# Fitting a nanobody to a Verrucomicrobiota transcriptional regulator

The surface this nanobody covers is a patch of loops, strands and helix on its target, a transcriptional regulator from Verrucomicrobiota (possibly just one domain of it). All structures and binding effects here are computed, not measured.

Target sequence: MITLGTTLRCNLPPRHIWVVLSDPQRTGGDILMVNMTSLTEECVDDLCVLGPEDFDLLTHKTTVAYSRHRAGPIAGLQGLIDNGSFSVVKPVARAMLLKILDGARKSPQLPAARKALLG

Starting nanobody: QVKLQESGGGLVQPGGSLRLSCASSVPIFKNYDVGWYRQAPGKQRELVAGIDSGGSTDYADSVKGRFTISRDDAKNTVFLQMNSLTTEDTAVYYCNAVKITGFDLEKYWGQGTQVTVSS

This is the structural model for those sequences.
């Protein structure tokens, strides 16, 4: 079941980890999700930097890419899971989810309409 | 309607290099992820390399360090630089663009270009 904190691996390149940042019961079925990508000096997303100490699946310093967020109806994301484009993996720990949500609320890379979907 | 045209394939000796191009009839920098796939006779089509609209790249393990994907926004073109070629790289190479609207994906394929690595 897709819900707040659902964690996905994208099977299409680039094969990033994604985290759902919205509760579809609260939003009426609208999903917001973000990915994790390699931290570079050119990266505009620098509010939630993570490493292997935060999440076992990370092998290096990583940032949450709020600038690359996706949003849409839950049925669309379910379709991508059903056709194998995304796979559900072990969810991020609650502490990490809260850290990612805090960054999302502060990020200038998320428009107000997207921030309304958080939590 | 997105139309993709590959070019740059041909016959090359082992150890050689080729540069493939994928030209698009429309701008492919916003809302599109682009990938190169290949298919050898009797085998399934496999991912070679991908690049998203933000420039993040991904590579199949078999080509890491030898192949480089890049994009030229002004020319609406994605490139695949292939170095240190071996006979195992012989295949038809296909360009694929995926238009992303929330969680809706529309896939467009080129016709392919033959790469043959032979003595």
């Amino acid at each position: 079941m897709i819900t707040l904190g659902t964690t996905l691996r994208c099977n299409l390149p680039p094969r990033h980890i994604w985290v759902v940042l919205s509760d579809p019961q609260r939003t009426g079925g609208d999903i917001l999700m973000v990915n994790m990508t390699s931290l570079t000096e050119e990266c505009v997303d620098d509010l939630c930097v993570l490493g292997p100490e935060d999440f076992d699946l990370l092998t290096h310093k990583t940032t949450v890419a709020y600038s690359r967020h996706r949003a849409g109806p839950i049925a669309g994301l379910q379709g991508l899971i059903d056709n194998g484009s995304f796979s559900v993996v072990k969810p991020v720990a609650r502490a990490m989810l809260l850290k990612i949500l805090d960054g999302a609320r502060k990020s200038p890379q998320l428009p107000a309409a997207r921030k309304a979907l958080l939590g | 309607q997105v139309k993709l045209q590959e070019s740059g394939g041909g016959l090359v000796q082992p150890g050689g290099s080729l540069r493939l191009s994928c030209a698009s009839s429309v701008p492919i920098f916003k809302n599109y992820d682009v990938g190169w796939y290949r298919q050898a006779p009797g085998k399934q089509r496999e991912l070679v390399a991908g690049i998203d609209s933000g420039g993040s790249t991904d590579y199949a393990d078999s080509v890491k360090g030898r192949f480089t994907i890049s994009r030229d926004d002004a020319k609406n073109t994605v490139f695949l630089q292939m170095n240190s070629l071996t006979t195992e790289d012989t295949a038809v190479y296909y360009c694929n663009a995926v238009k992303i609207t929330g969680f809706d994906l529309e896939k467009y394929w080129g016709q392919g270009t033959q790469v043959t690595v032979s003595s």

Numbering runs sequentially along each chain, not by an antibody scheme. Replacements are always in the binder, and each mutant is compared with the template, the best design so far.

## F103→V

Problem: In CDR3, F103 nestles among target I31, M33, R70–P73, G76, L77 and L80. How does predicted binding shift, if at all, with valine?

Solution: It shifts downward, and the template stands. No reliable pose emerges; valine is probably too small for this largely nonpolar site.

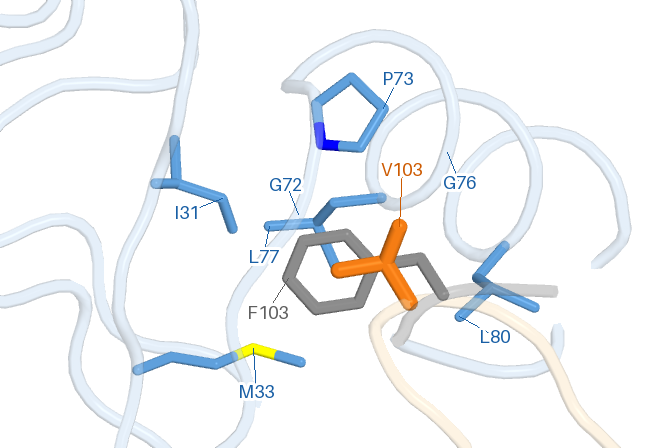
F103→V near target I31, M33 and L77, with the old side chain gray, the new one orange and target residues blue. Each close-up shows one of several predicted models, with close polar atoms joined by dashes; the text follows the consensus of the predictions, so the two can differ.

## D52→F, D58→Y and L105→Y

Problem: CDR2's D52 and D58 form salt bridges with target R68 and R15, respectively, while CDR3's L105 touches target L80. Is this aromatic mutant a better predicted binder?

Solution: No, it is poorer and is dropped. Its placement is uncertain. Removing both acids may hurt, but the replacements cannot be judged separately.

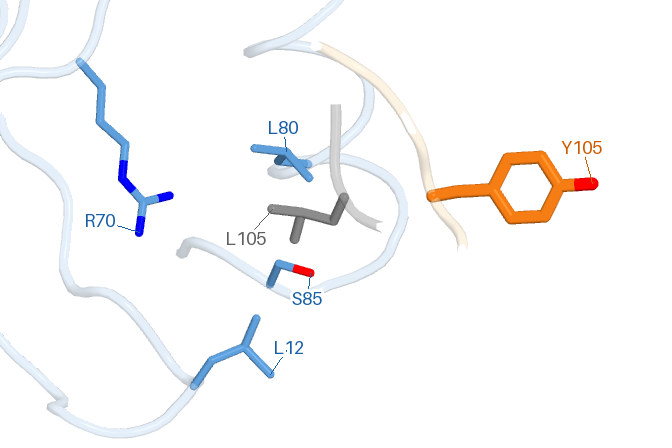
L105→Y, overlaid on the earlier pose, near target L12 and L80.

## I100→M

Problem: CDR3's I100 rests against target R70. Is methionine expected to improve binding, or be a liability?

Solution: It improves predicted binding, and the mutant becomes the template. M100 reaches target W18 and F86, keeps R70 and hydrogen-bonds to it through the backbone. The longer, flexible chain probably buries more nonpolar surface, outweighing a lost hydrogen bond between binder S56 and target H16.

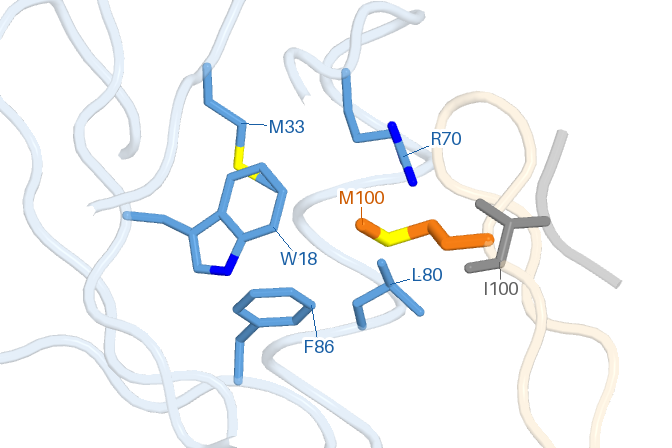
I100→M near target W18, R70 and F86.

## S53→T

Problem: CDR2's S53 hydrogen-bonds to target R68. Does threonine bring stronger modelled binding?

Solution: No, it roughly matches the template, so serine stays. Threonine's hydroxyl makes the same bond, and its extra methyl apparently adds little.

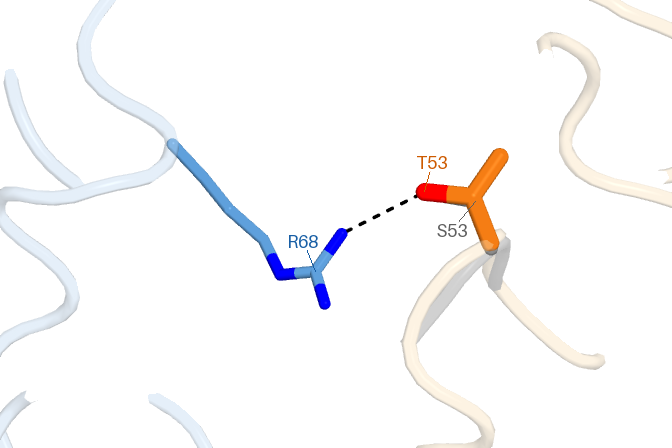
S53→T beside target R68.

## G102→R

Problem: CDR3's G102 only grazes target R70 and A71. Would one anticipate poorer binding with arginine?

Solution: No, better binding is anticipated, and R102 joins the template. It forms a salt bridge with target D30 and lies against G72 and P73, although binder K107 loses its packing on target L12. Reaching a previously unused charge likely explains the gain.

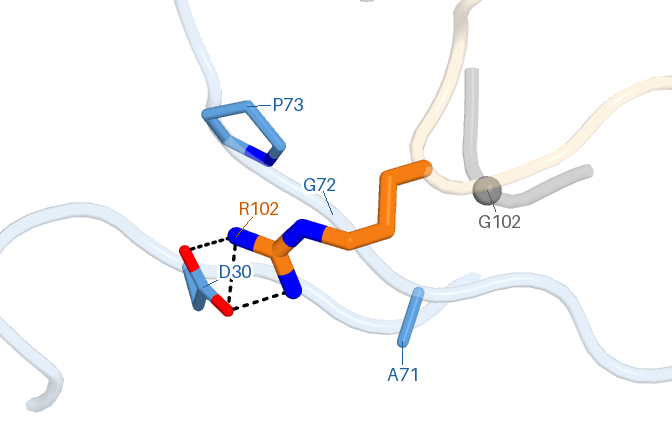
G102→R near target D30, G72 and P73.

## S56→I

Problem: In this template, S56 hydrogen-bonds to target T37. Is the isoleucine mutant expected to keep, gain or lose binding?

Solution: It is likely to lose binding, so serine remains. I56 leans on target H16, which seemingly cannot make up for the missing hydroxyl.

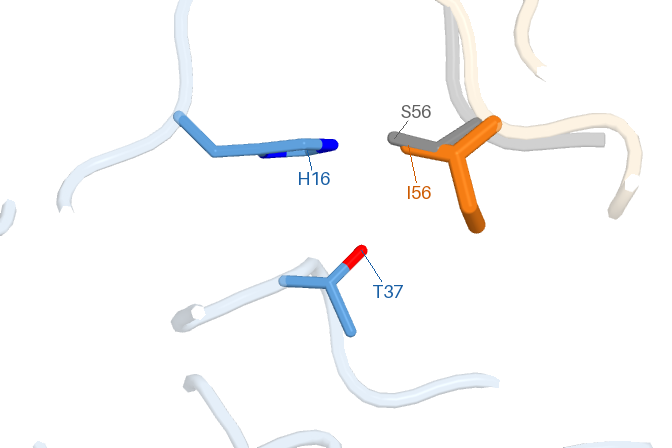
S56→I near target H16 and T37.

## D52→T, D58→K and L105→W

Problem: Binder D52 contacts target P14, H16 and R68, D58 holds P14 and R15, and L105 meets L80. Which way does computed binding move?

Solution: Sharply downward; the mutant is discarded without a dependable pose. Lysine could repel target R15, though any of the replacements might contribute.

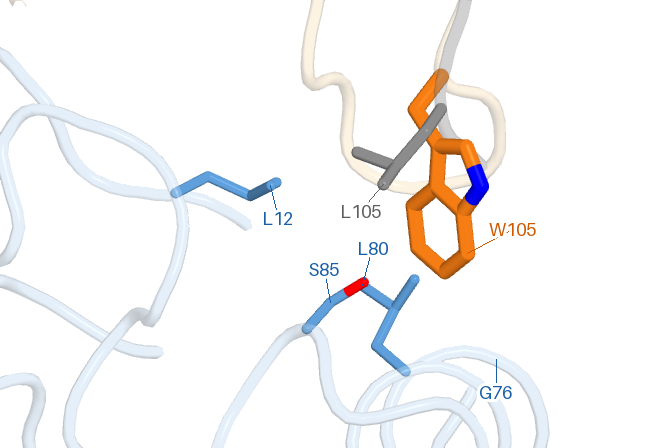
L105→W, overlaid on the earlier pose, near target L12 and L80.

## G35→Q, T57→A and R102→K

Problem: Binder G35 and T57 skim target P13 and P14, respectively, and R102 pairs with target D30. Is this mutant predicted to beat the template?

Solution: No, it is far poorer and is set aside. Q35 hydrogen-bonds to the backbone of target P13 and A57 still skims P14, but K102 misses D30. Binder D33, Y37 and L47 also lose packing on target P13–R15. Both disruptions may matter.

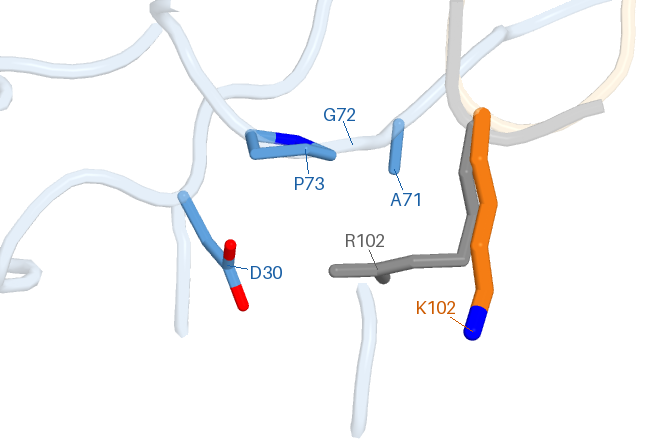
R102→K near target D30, G72 and P73.

## M100→V

Problem: M100 now sits against target M33, R70 and F86. Does valine help or hinder modelled binding?

Solution: It is a major liability, so methionine stays. The binder has no trustworthy placement. Short, branched valine presumably cannot reach the surface that methionine covers.

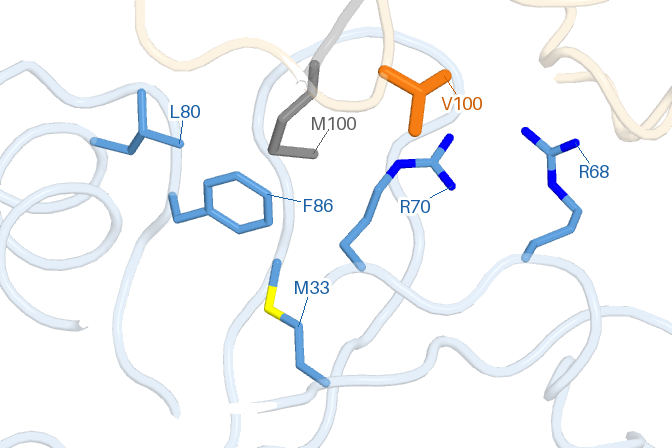
M100→V, overlaid on the earlier pose, near target M33, R70 and F86.

## D33→I

Problem: CDR1's D33 touches target P14 and forms a salt bridge with R68. Does isoleucine strengthen predicted binding?

Solution: No, it weakens greatly, and aspartate is kept. I33 meets target L12 and P13 instead. Binder S56 and L105 gain packing, while Y37, L47 and D52 lose contacts. The missing charge and this rearrangement are both plausible causes.

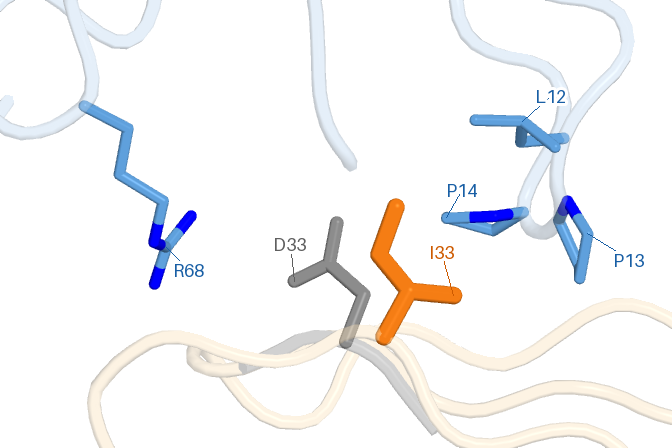
D33→I near target L12, P13, P14 and R68.

## F103→Y

Problem: F103 remains surrounded by target I31, M33, R70–P73, G76 and L77. Should we anticipate weaker binding with tyrosine?

Solution: Yes, much weaker, and the template is unchanged. No convincing pose is found. The added hydroxyl may be crowded or buried without a partner; with the valine result, this suggests a snug fit around phenylalanine.

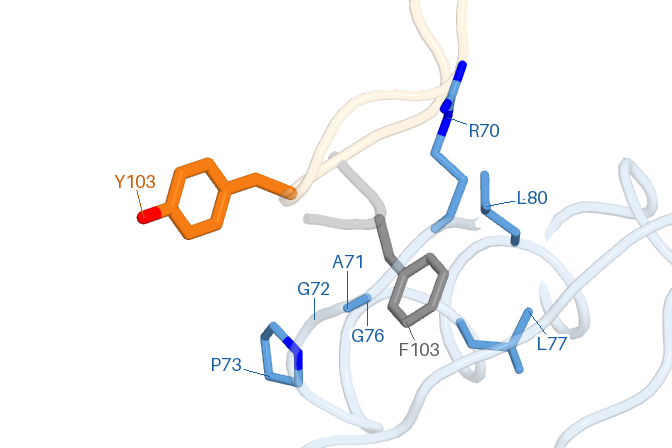
F103→Y near target P73, G76 and L77.

## L105→I

Problem: L105 lies against target L80. Is its isomer expected to keep, gain or lose binding?

Solution: A loss is expected, so leucine stays. I105 still touches L80, and the contacts leave the decline unexplained.

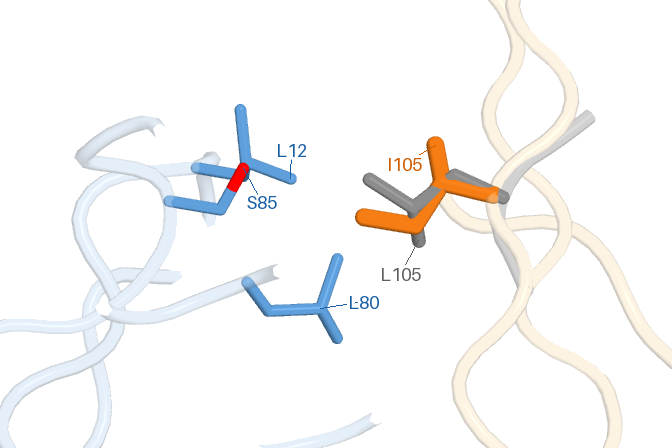
L105→I near target L12, L80 and S85.

## D58→M, R102→F and F103→L

Problem: Binder D58 pairs with target R15, R102 pairs with D30, and F103 fills the site by L77. How does predicted binding respond?

Solution: It falls steeply, and nothing carries forward. The pose is unresolved. These salt bridges and the ring at 103 are removed together, so blame cannot be apportioned.

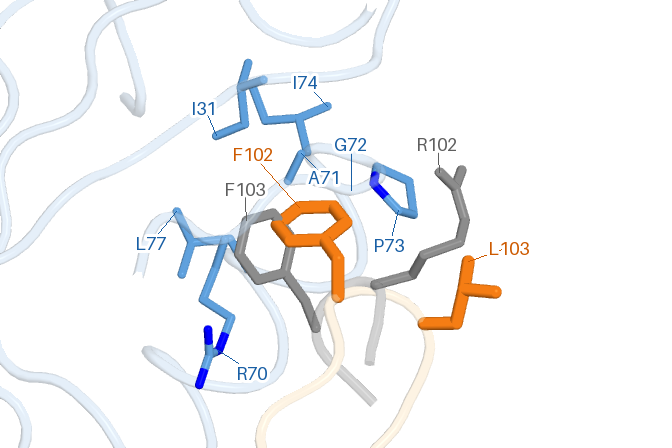
F103→L and R102→F, overlaid on the earlier pose, near target I31, P73 and L77.

## G50→A

Problem: CDR2's G50 just brushes target P13. Does alanine make a better modelled binder?

Solution: No, a poorer one, and glycine remains. A50 presses on P13 and binder L105 gains target L12, but binder L47 and D58 lose packing on target R15, and D58 its hydrogen bond to that backbone. Even a methyl seems to push this loop away.

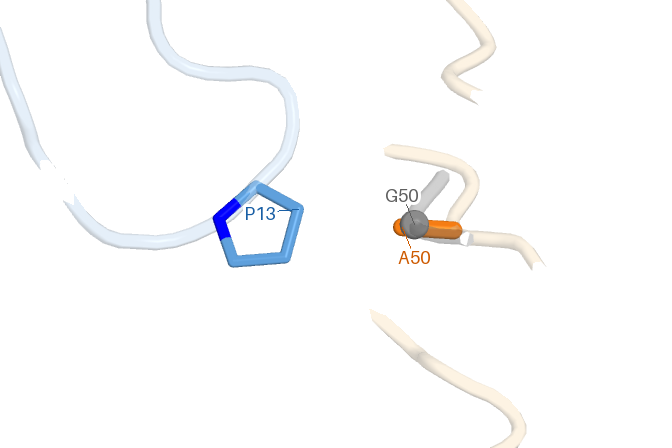
G50→A beside target P13.

## L105→R

Problem: L105 makes a nonpolar contact with target L80. Is arginine a predicted asset or liability?

Solution: It is a large liability and is rejected. The complex cannot be modelled with confidence. A charged group probably suits this oily neighbour poorly.

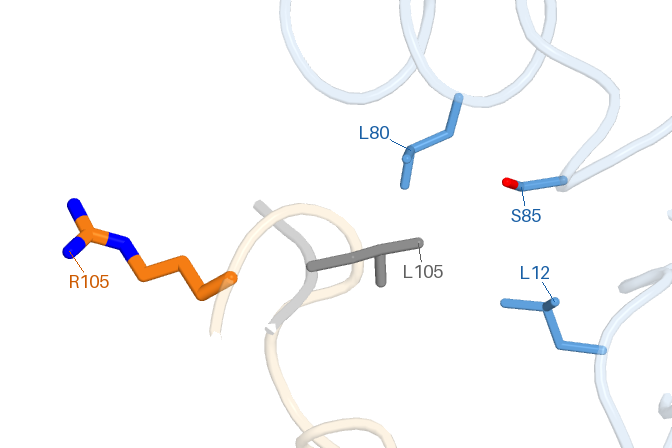
L105→R, overlaid on the earlier pose, near target L12 and L80.

## Y59→H

Problem: CDR2's Y59 uses its backbone to hydrogen-bond with target R15. Does histidine yield stronger computed binding?

Solution: No, it is about level, and tyrosine stays. H59 makes only glancing contact with R15, suggesting that this position contributes little.

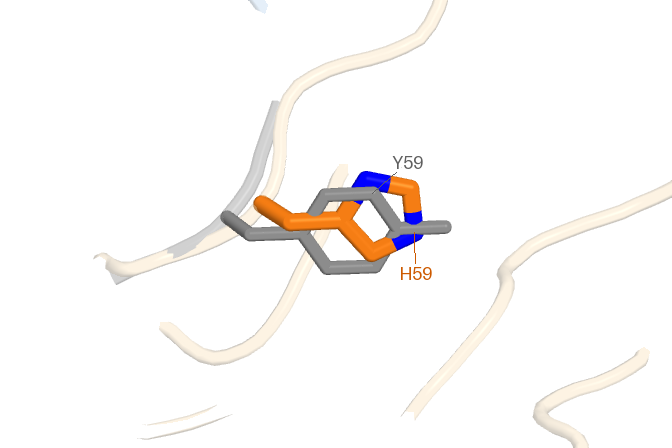
Y59→H, with no target residue close enough to be drawn.

## D58→N

Problem: D58 rests on target P14 and R15, with both a salt bridge to R15 and a hydrogen bond to its backbone. Would one anticipate a drop in binding with asparagine?

Solution: Yes, a large one, so D58 stays. No credible pose results. Asparagine is similar in shape but neutral, which points to the charge and fits the earlier mutants lacking this acid.

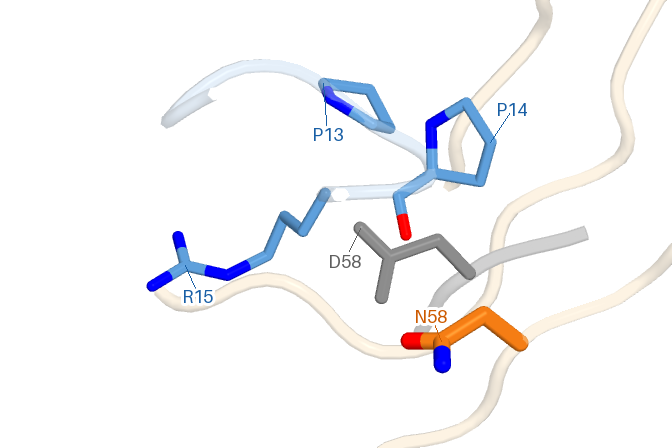
D58→N near target P13, P14 and R15.

## D52→S, F103→V and L105→F

Problem: Binder D52 bonds with target H16 and R68, F103 sits by L77, and L105 touches L80. Is binding expected to hold, rise or fall?

Solution: It is expected to fall a long way, leaving the template in place. The binding mode is unclear. F103→V was unfavourable alone; the other replacements' shares are unknown.

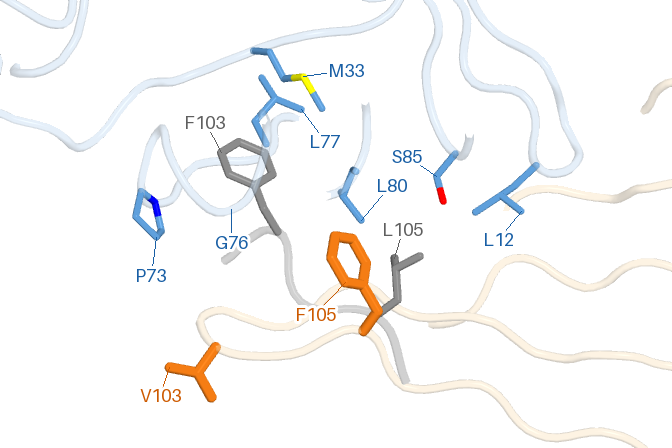
F103→V and L105→F, overlaid on the earlier pose, near target M33, L77 and L80.

## M100→W, T101→E and K107→Q

Problem: In CDR3, M100 contacts target M33, R70 and F86, T101 has no lasting partner, and K107 grazes target L12. Where does predicted binding go?

Solution: It shifts upward, and all these replacements are adopted. W100 spreads across target L12, W18, M33, R70, L80 and F86, E101 forms a salt bridge with R70, and Q107 has no steady contact. Binder D33 loses its bridge to target R68, and D52 its bond to H16. Broader packing and the new charge pair may both help, but neither is isolated.

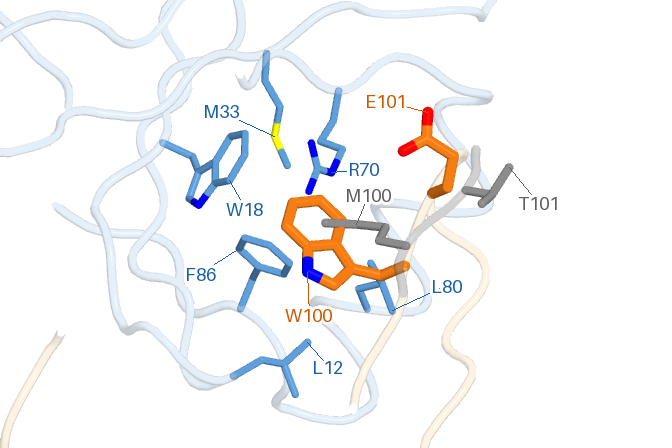
M100→W and T101→E near target W18, R70 and F86.

## What the predictions favour

That last mutant is the best overall, with a confidently modelled interface and far better predicted binding than the start. It carries I100→W, T101→E, G102→R and K107→Q.

Final nanobody: QVKLQESGGGLVQPGGSLRLSCASSVPIFKNYDVGWYRQAPGKQRELVAGIDSGGSTDYADSVKGRFTISRDDAKNTVFLQMNSLTTEDTAVYYCNAVKWERFDLEQYWGQGTQVTVSS

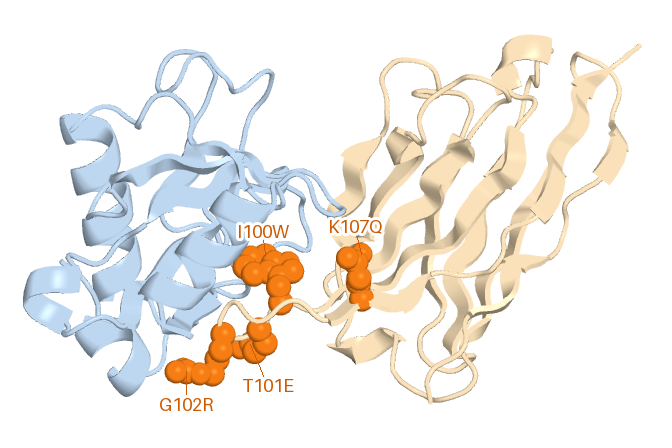
The final complex, with the target pale blue, the binder pale orange and side chains that differ from the start as orange spheres.

The predictions favour a CDR3 that covers the target's nonpolar patch: phenylalanine at binder position 103, a long or large hydrophobic side chain at 100, and leucine at 105. Around it they favour complementary charges, with binder D58 facing target R15, R102 facing D30 and, less certainly, E101 facing R70.

Near the target's P13–H16 loop, they favour tiny G50, hydroxyl-bearing S56 and aspartate at 33, although the final pose lacks that aspartate's salt bridge. Binder positions 53 and 59 tolerate the conservative changes tried. The models argue against neutralising D58, shortening position 100, shrinking or hydroxylating F103, putting arginine at 105 and crowding target P13.